# Antibody variants against a Chitinophagaceae sigma-70 factor

The target is an RNA polymerase sigma-70 factor from Chitinophagaceae.

Target sequence: MKEEGIISEDAYAVRLQQGDELAFRYVMDRYFAIITSFTKRILSDKAAAEDIAEEAFIKLWQHHVNVSTFQSIKAFLYITAKNGCLNQLRQEKNLERRHQDYTTRMDQEMNFIENEIIRAEVKAEIYKAVSLLPEKMQQVFRLGFIEGLPNREIARLLGISVNTIKAQKSRAMELVKEKLQGKDIYPLAIILLSLLNK

Starting antibody Fv: VH: EVQLVQSGAEVKKPGESLKISCKGSGYRFTRYAYGWVRQMPGKGLEWMGYINLVLSVIRYSEKFKVQVTISADKSISTAYLQWSSLKASDTAMYYCARKPLFKPEPQAYDVWGQGTLVTVSS VL: DIVMTQTPLSLSVTPGQPASISCRSSQSLLFIDGKSQLHWYLQKPGQSPQLLIYEASNRFSGVPDRFSGSGSGTDFTLKISRVEAEDVGVYYCMQDIQFPYTFGQGTKVEIK

Backbone model:
Amino acid sequence: MKEEGIISEDAYAVRLQQGDELAFRYVMDRYFAIITSFTKRILSDKAAAEDIAEEAFIKLWQHHVNVSTFQSIKAFLYITAKNGCLNQLRQEKNLERRHQDYTTRMDQEMNFIENEIIRAEVKAEIYKAVSLLPEKMQQVFRLGFIEGLPNREIARLLGISVNTIKAQKSRAMELVKEKLQGKDIYPLAIILLSLLNK
Amino acid sequence: EVQLVQSGAEVKKPGESLKISCKGSGYRFTRYAYGWVRQMPGKGLEWMGYINLVLSVIRYSEKFKVQVTISADKSISTAYLQWSSLKASDTAMYYCARKPLFKPEPQAYDVWGQGTLVTVSS
Amino acid sequence: DIVMTQTPLSLSVTPGQPASISCRSSQSLLFIDGKSQLHWYLQKPGQSPQLLIYEASNRFSGVPDRFSGSGSGTDFTLKISRVEAEDVGVYYCMQDIQFPYTFGQGTKVEIK
């Protein structure tokens, strides 16, 4: 008898700790773009920024036995990328005069990156919930909340009334909130969803 | 130009050693995994194993694990497949292929070498 | 090991006609991102394999739009809308969701 389990993100953290290359791919898919965006905002050399982001993930793999939770994986990637950026800035010969400026920008980007990582997690859960909706309702959700089109434009594109669009947006939002209820990210998801609803 | 160039055809006798090569050019060699694929005469494709240079990991199909050694020399952008003692049943075409690990490149074997024909006969 | 089963093993096609090749896996190839880790390769006579389709449905760069892939999970299809002389060869499906990576048996496509 094969049992079907729900694979949590912490289950992937445990698998990563055990040297599972598929778990590493999962972490790459979740965080590579976020970490790359962070290093590119800090460094003027975009190629070096990309290399530093890649090295953070290579170092995560080299130290996989030391990370066992999703939080420790996120912390490792963030700290490693930050340290790589600081080292790169020190190697740039004009750094001493501008070190304070880069350090201040680094602190601001740290706060943004932590928020961006959290937003990515919340967005992923929202998109999972949206994928469970009927296909037409998924379209209305994406056009209205993700792409931000006004209801009259959605109605024109889909060939249905504005009142139908309003009803489908409301119902889609209810169903998404139901799917997210009870998850750790629910309070943050409700905040993000209310911002999308504006 | 992104390419993989393999070493030339080999004619060997049973019991001899052999090391065939796969040289990458036109890209950052160390950011990929390199797989080896066997094709016996008139047969399909069999994955033998790979070396992942990003993760510093070597994996073998169990069928080939004690038969061959996979390695690479990063300084010359070259992956290797090696036998310590060839058998007649090793007569086949051997392909190398690269697999991207980082998006947005497709995470599939996207570039293949031209193949190395290995003939093992008494 | 994941067994990859292709049908048919051989096709003889009149030029300009469609062709369809099926690939079935013994286990799901679906990754958590919603994409199936199933790739299609063509080996033309005397040549090395070349990537046609990756992740079930994405055409690789330079592949003509007459090639399309579909399917998810365990059942996949490669379609050629109009077979041309240059399309002859052996088509393989391949999974890379888990080690060891495995190929289907191949489907030989010939022109009548």

Every structure and outcome here is computed, with a model's score for the interface standing in for an experiment.

## H:L55→V

H:L55 rests against target E21, F24 and W61, with a backbone hydrogen bond to W61. (H: and L: mark the heavy and light chains, target residues have no prefix, and each chain is numbered sequentially.) Can valine do the same job?

Prediction: Computed binding goes down. The model cannot place this variant reliably, but valine may be too short to fill the site.

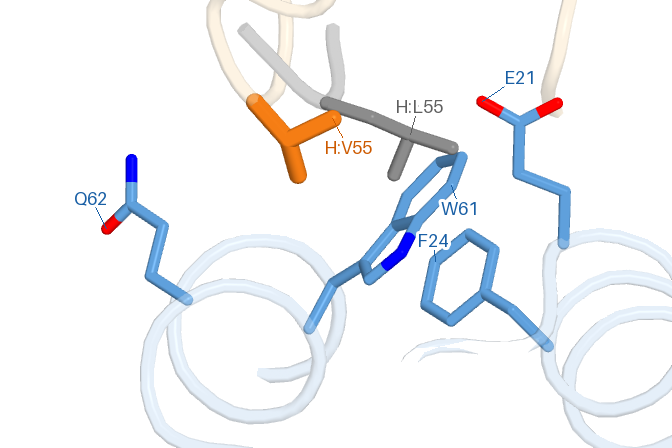
H:L55→V near E21, F24, W61 and Q62, with the old side chain gray, the new one orange and target residues blue. These views use one predicted model apiece and draw its polar contacts as dashes; the text follows the consensus of the predictions, so the two can differ.

## H:L55→I

What about isoleucine, which matches leucine's size, against the same E21, F24 and W61?

Prediction: This variant is also predicted to bind more weakly, and its placement is uncertain. Where the side chain branches probably matters too.

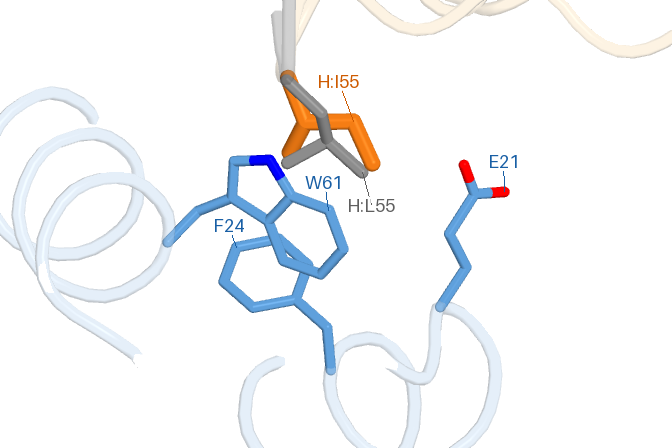
H:L55→I beside E21, F24 and W61.

## L:I32→S and L:D33→N

L:I32 touches Y12 and Y26, while L:D33 sits near another acid, D29. What do serine and asparagine change?

Prediction: Computed binding goes up sharply, making this the current lead. The antibody shifts, L:S32 keeps both contacts and hydrogen-bonds to Y12, L:N33 hydrogen-bonds to D29, and L:I97 reaches E4. Relief of charge repulsion is a plausible cause, though neither replacement is tested alone.

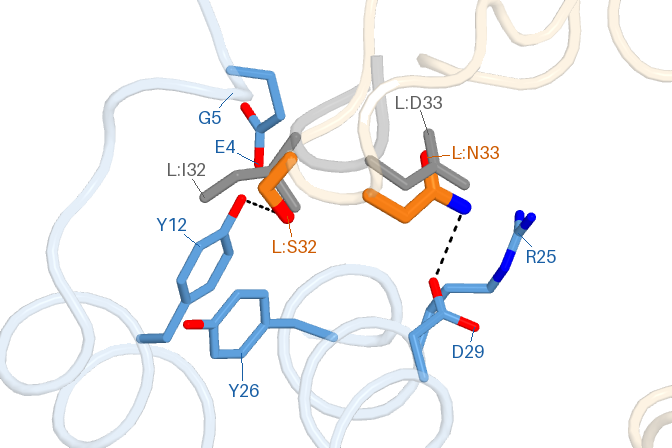
L:I32→S and L:D33→N with Y12, R25, Y26 and D29.

## H:L55→R and H:R59→K

H:L55 lies against F24 and W61, and H:R59 forms a salt bridge with E21. How do arginine and lysine fare in their places?

Prediction: The modelled interaction gets much weaker. No dependable structure emerges, so a cost for burying charge against aromatic rings is only a guess.

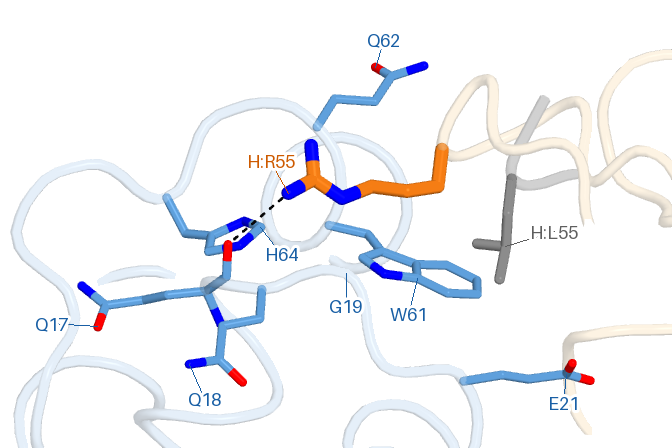
H:L55→R with nearby target residues, including E21 and W61.

## L:Q37→R

L:Q37 hydrogen-bonds to R25. Does the longer arginine suit this spot?

Prediction: The variant is inferior by the score. L:R37 touches R25, and H:K99 also comes close, suggesting an unfavorable cluster of positive charges.

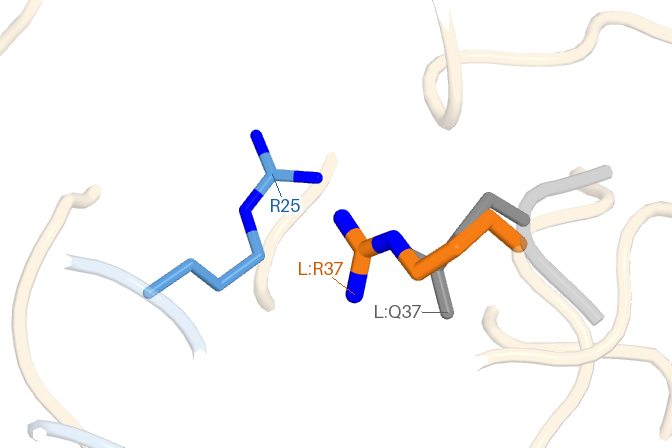
L:Q37→R beside R25.

## H:F102→L

H:F102 nestles among M28, F32, E54 and I58. Can leucine substitute for the ring?

Prediction: It is predicted to bind worse. Leucine keeps M28 and I58 and picks up F24, but loses F32 and E54. The broader ring probably spans this patch better.

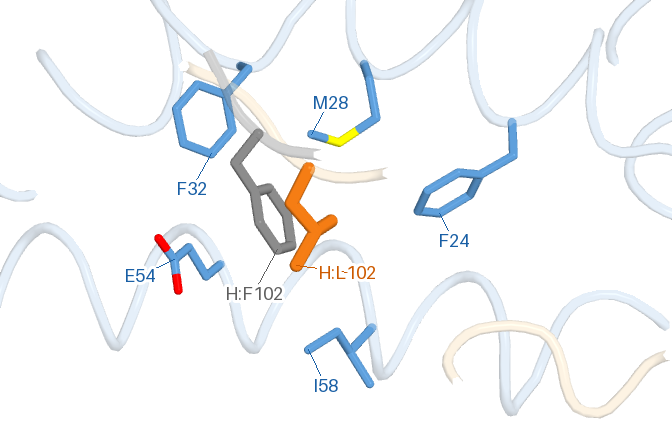
H:F102→L among F24, M28, F32, E54 and I58.

## H:L101→V

H:L101 only grazes F24 and M28. What happens when it shrinks to valine?

Prediction: The modelled interaction gets stronger, and this becomes the current lead. Valine makes equally little contact, H:K99 approaches R25, and H:R31 loses a salt bridge to target E55. These changes do not explain the gain.

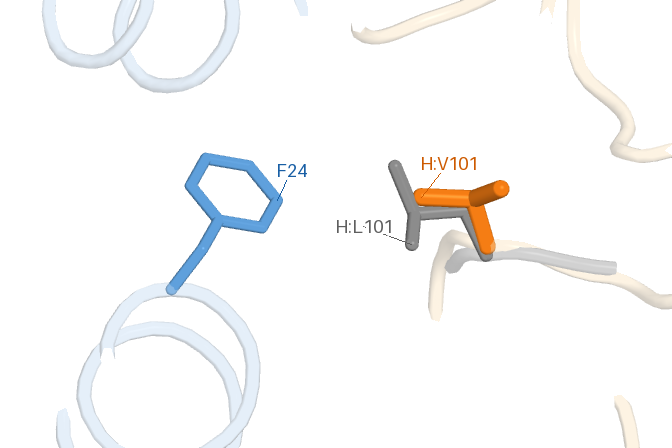
H:L101→V near F24.

## H:R31→M and H:L55→I

H:R31 pairs with the charge of E54, while H:L55 sits on E21, F24 and W61. How do methionine and isoleucine compare?

Prediction: Computed binding goes down steeply. H:M31 touches E54 and I58 but cannot form a salt bridge. H:I55 keeps leucine's contacts, although isoleucine scored worse on its own earlier. Both replacements may contribute.

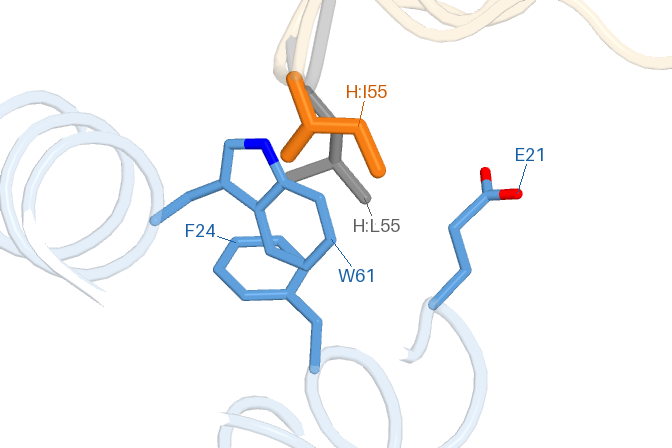
H:L55→I by E21, F24 and W61, with the old binder overlaid on the new pose.

## H:R31→D and H:V101→W

H:R31 has its salt bridge to E54, and H:V101 skims F24 and M28. What follows from aspartate at the first site and tryptophan at the second?

Prediction: The variant is predicted to bind far more weakly. H:D31 faces the like charge of E54, H:W101 presses on F24 and R25, and the antibody shifts, parting H:V54 from I58. Repulsion, bulk or both could be responsible.

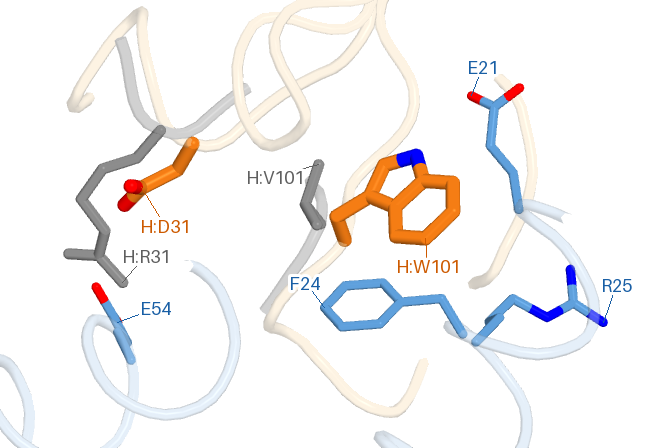
H:R31→D and H:V101→W with E21, F24, R25 and E54.

## H:L55→F and L:I97→L

H:L55 contacts E21, F24 and W61, whereas L:I97 hardly reaches L22. Do phenylalanine and leucine fit these surroundings?

Prediction: The pair is inferior by the score. Both new residues keep the old contacts, but H:V57 and L:F99 lose E21. The larger ring may be nudging its neighbors away.

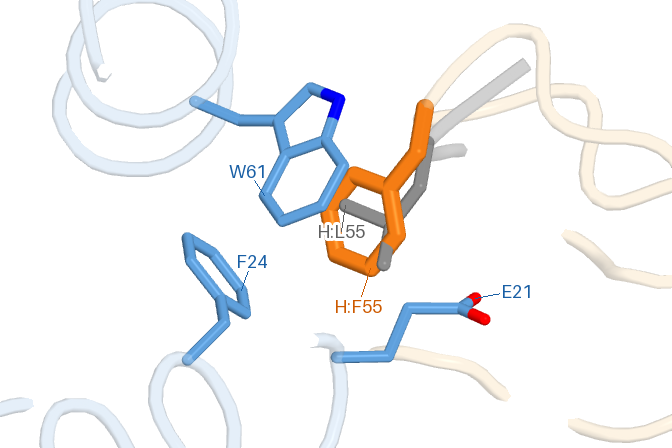
H:L55→F against E21, F24 and W61.

## H:K103→P and L:Q37→L

H:K103 forms a salt bridge with D29 and touches F32, and L:Q37 hydrogen-bonds to R25. What if both become nonpolar?

Prediction: This variant is predicted to bind more tightly and takes over as the current lead. H:P103 rests on M28 and F32, and L:L37 lies against R25. The hydrogen bonds from L:S32 to Y12 and L:N33 to D29 disappear, but L:K35 now pairs with D29. Nonpolar packing and the substitute salt bridge may together outweigh the losses.

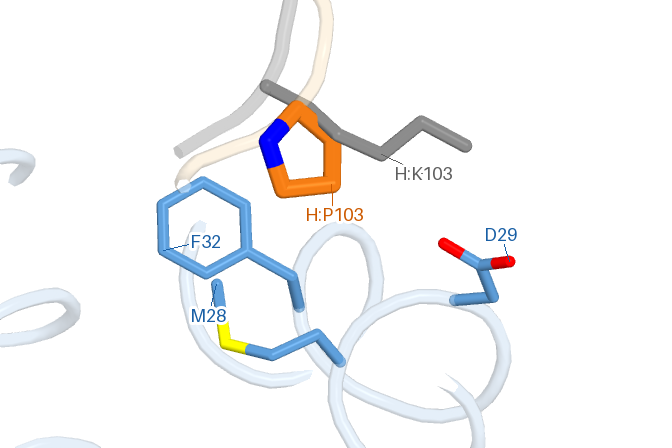
H:K103→P beside M28, D29 and F32.

## H:Y50→W and H:F102→Q

H:Y50 hydrogen-bonds to E21, and H:F102 covers M28, F32, E54 and I58. How do tryptophan and glutamine perform here?

Prediction: The modelled interaction gets weaker. H:W50 makes no consistent contact, while H:Q102 gains a hydrogen bond to E54 but loses I58. Either the missing hydroxyl or the reduced hydrophobic cover could account for it.

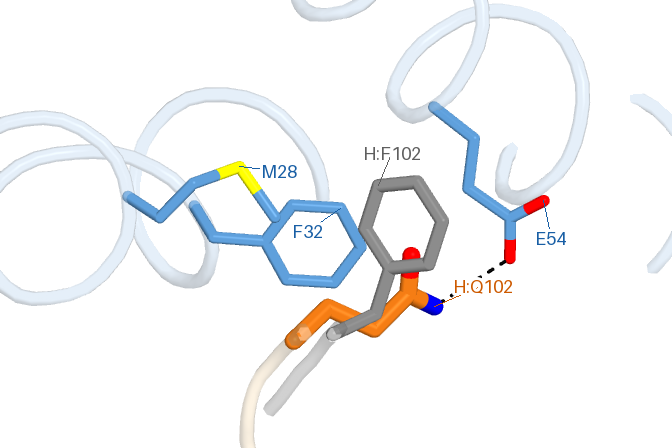
H:F102→Q by M28, F32 and E54, with the old binder overlaid on the new pose.

## L:F99→K

L:F99 leans on E21. What does a positive charge do next to this acid?

Prediction: Computed binding is about the same, and the current lead stays. Lysine forms a salt bridge with E21, but H:L55 and H:V57 lose touch with that residue, perhaps cancelling the benefit.

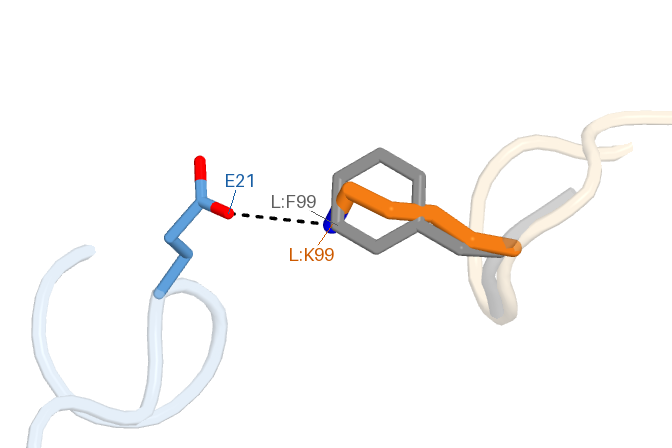
L:F99→K by E21, with the old binder overlaid on the new pose.

## L:S28→V and L:I97→M

L:S28 just brushes E4, as L:I97 does L22. Do valine and methionine make a difference?

Prediction: The score is essentially level, so neither is kept. L:V28 settles against E4 and G5, and L:M97 against L22, but these peripheral contacts seem to add little.

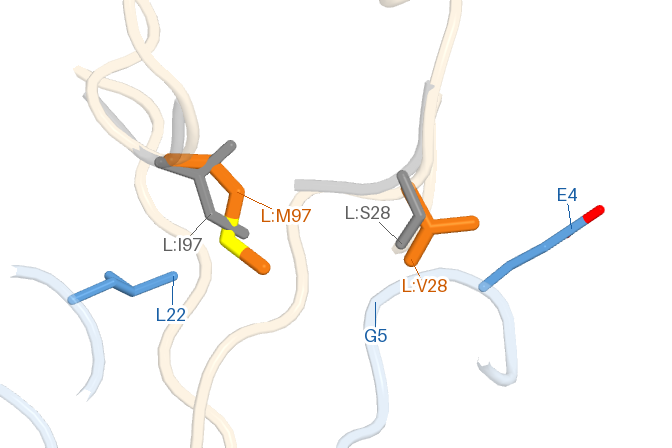
L:S28→V and L:I97→M with E4, G5 and L22.

## L:S28→W and L:L37→W

L:S28 makes scant contact with E4, while L:L37 lies along R25. What about tryptophan at both?

Prediction: The variant is predicted to bind worse. L:W28 merely grazes the target's N-terminus. L:W37 still touches R25, but H:Q107 and L:F31 no longer pack there, which hints at crowding.

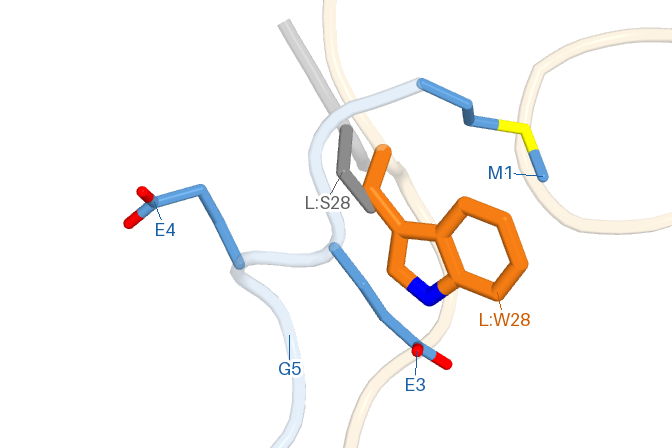
L:S28→W near M1, E3, E4 and G5.

## H:L55→E and L:D96→N

H:L55 occupies the patch of E21, F24 and W61, and L:D96 forms a salt bridge with R25. What comes of adding one acid and removing another?

Prediction: Computed binding goes down a long way. H:E55 keeps the contacts but brings negative charge next to E21, and L:N96 scarcely reaches R25. Both electrostatic changes look costly, though their shares are unknown.

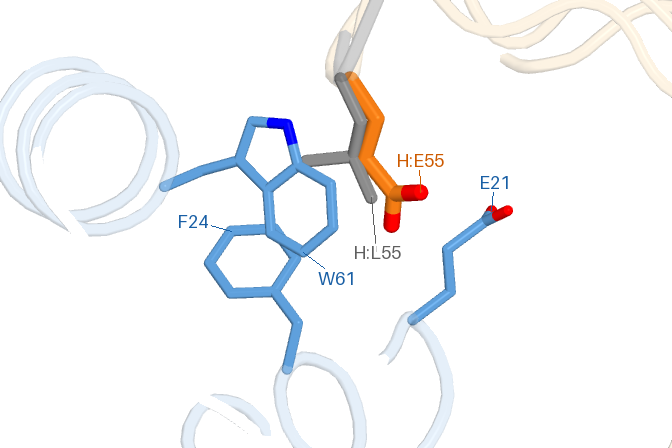
H:L55→E next to E21, F24 and W61.

## H:V57→Y

H:V57 touches E21 and W61. How does the larger tyrosine fare?

Prediction: It is inferior by the score. Tyrosine keeps both contacts and adds a hydrogen bond to E21, yet L:F99 loses E21. Space here may be limited.

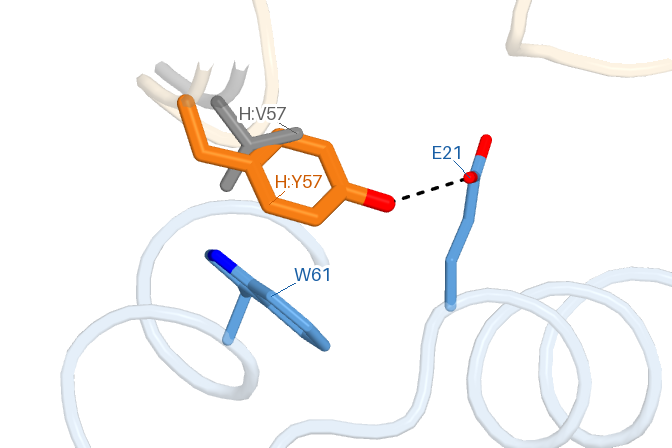
H:V57→Y beside E21 and W61.

## The final design and what the target wants

The best design overall carries L:I32→S, L:D33→N, H:L101→V, H:K103→P and L:Q37→L. It is predicted to bind far better than the start, with a confidently modelled interface.

Final sequence: VH: EVQLVQSGAEVKKPGESLKISCKGSGYRFTRYAYGWVRQMPGKGLEWMGYINLVLSVIRYSEKFKVQVTISADKSISTAYLQWSSLKASDTAMYYCARKPVFPPEPQAYDVWGQGTLVTVSS VL: DIVMTQTPLSLSVTPGQPASISCRSSQSLLFSNGKSLLHWYLQKPGQSPQLLIYEASNRFSGVPDRFSGSGSGTDFTLKISRVEAEDVGVYYCMQDIQFPYTFGQGTKVEIK

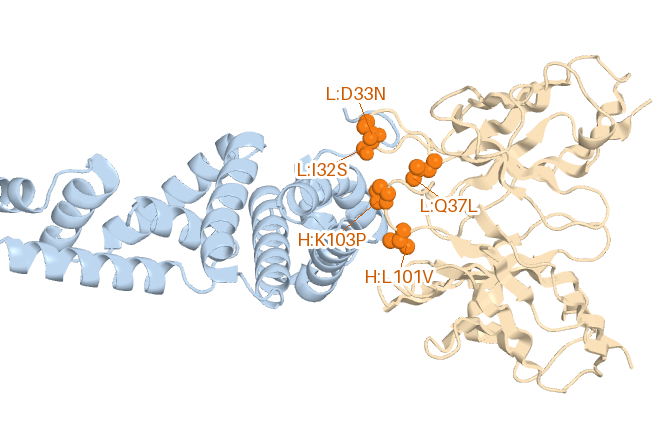
The final complex, with the target pale blue, the binder pale orange and side chains that differ from the start as orange spheres.

The predictions favor well-fitted hydrophobic side chains on the target's helices: leucine at H:55 against F24 and W61, compact valine at H:57, and phenylalanine at H:102 across M28, F32 and I58. Valine is preferred at H:101, for reasons the contacts leave unclear. Proline at H:103 and leucine at L:37 are favored as a pair, as are serine at L:32 and neutral asparagine at L:33.

Around that core, the favored design complements the target's charges. H:R28 and H:R31 meet E54, H:R59 and the hydroxyl of H:Y50 meet E21, L:K35 meets D29, and L:E55 and L:D96 meet R25, though no variant isolates their individual value.

The predictions argue against placing acids beside E21, D29 or E54, adding positive charge beside R25, or putting bulky rings where smaller side chains already fit. An extra hydrogen bond or salt bridge need not improve computed binding if neighboring contacts are lost along the way.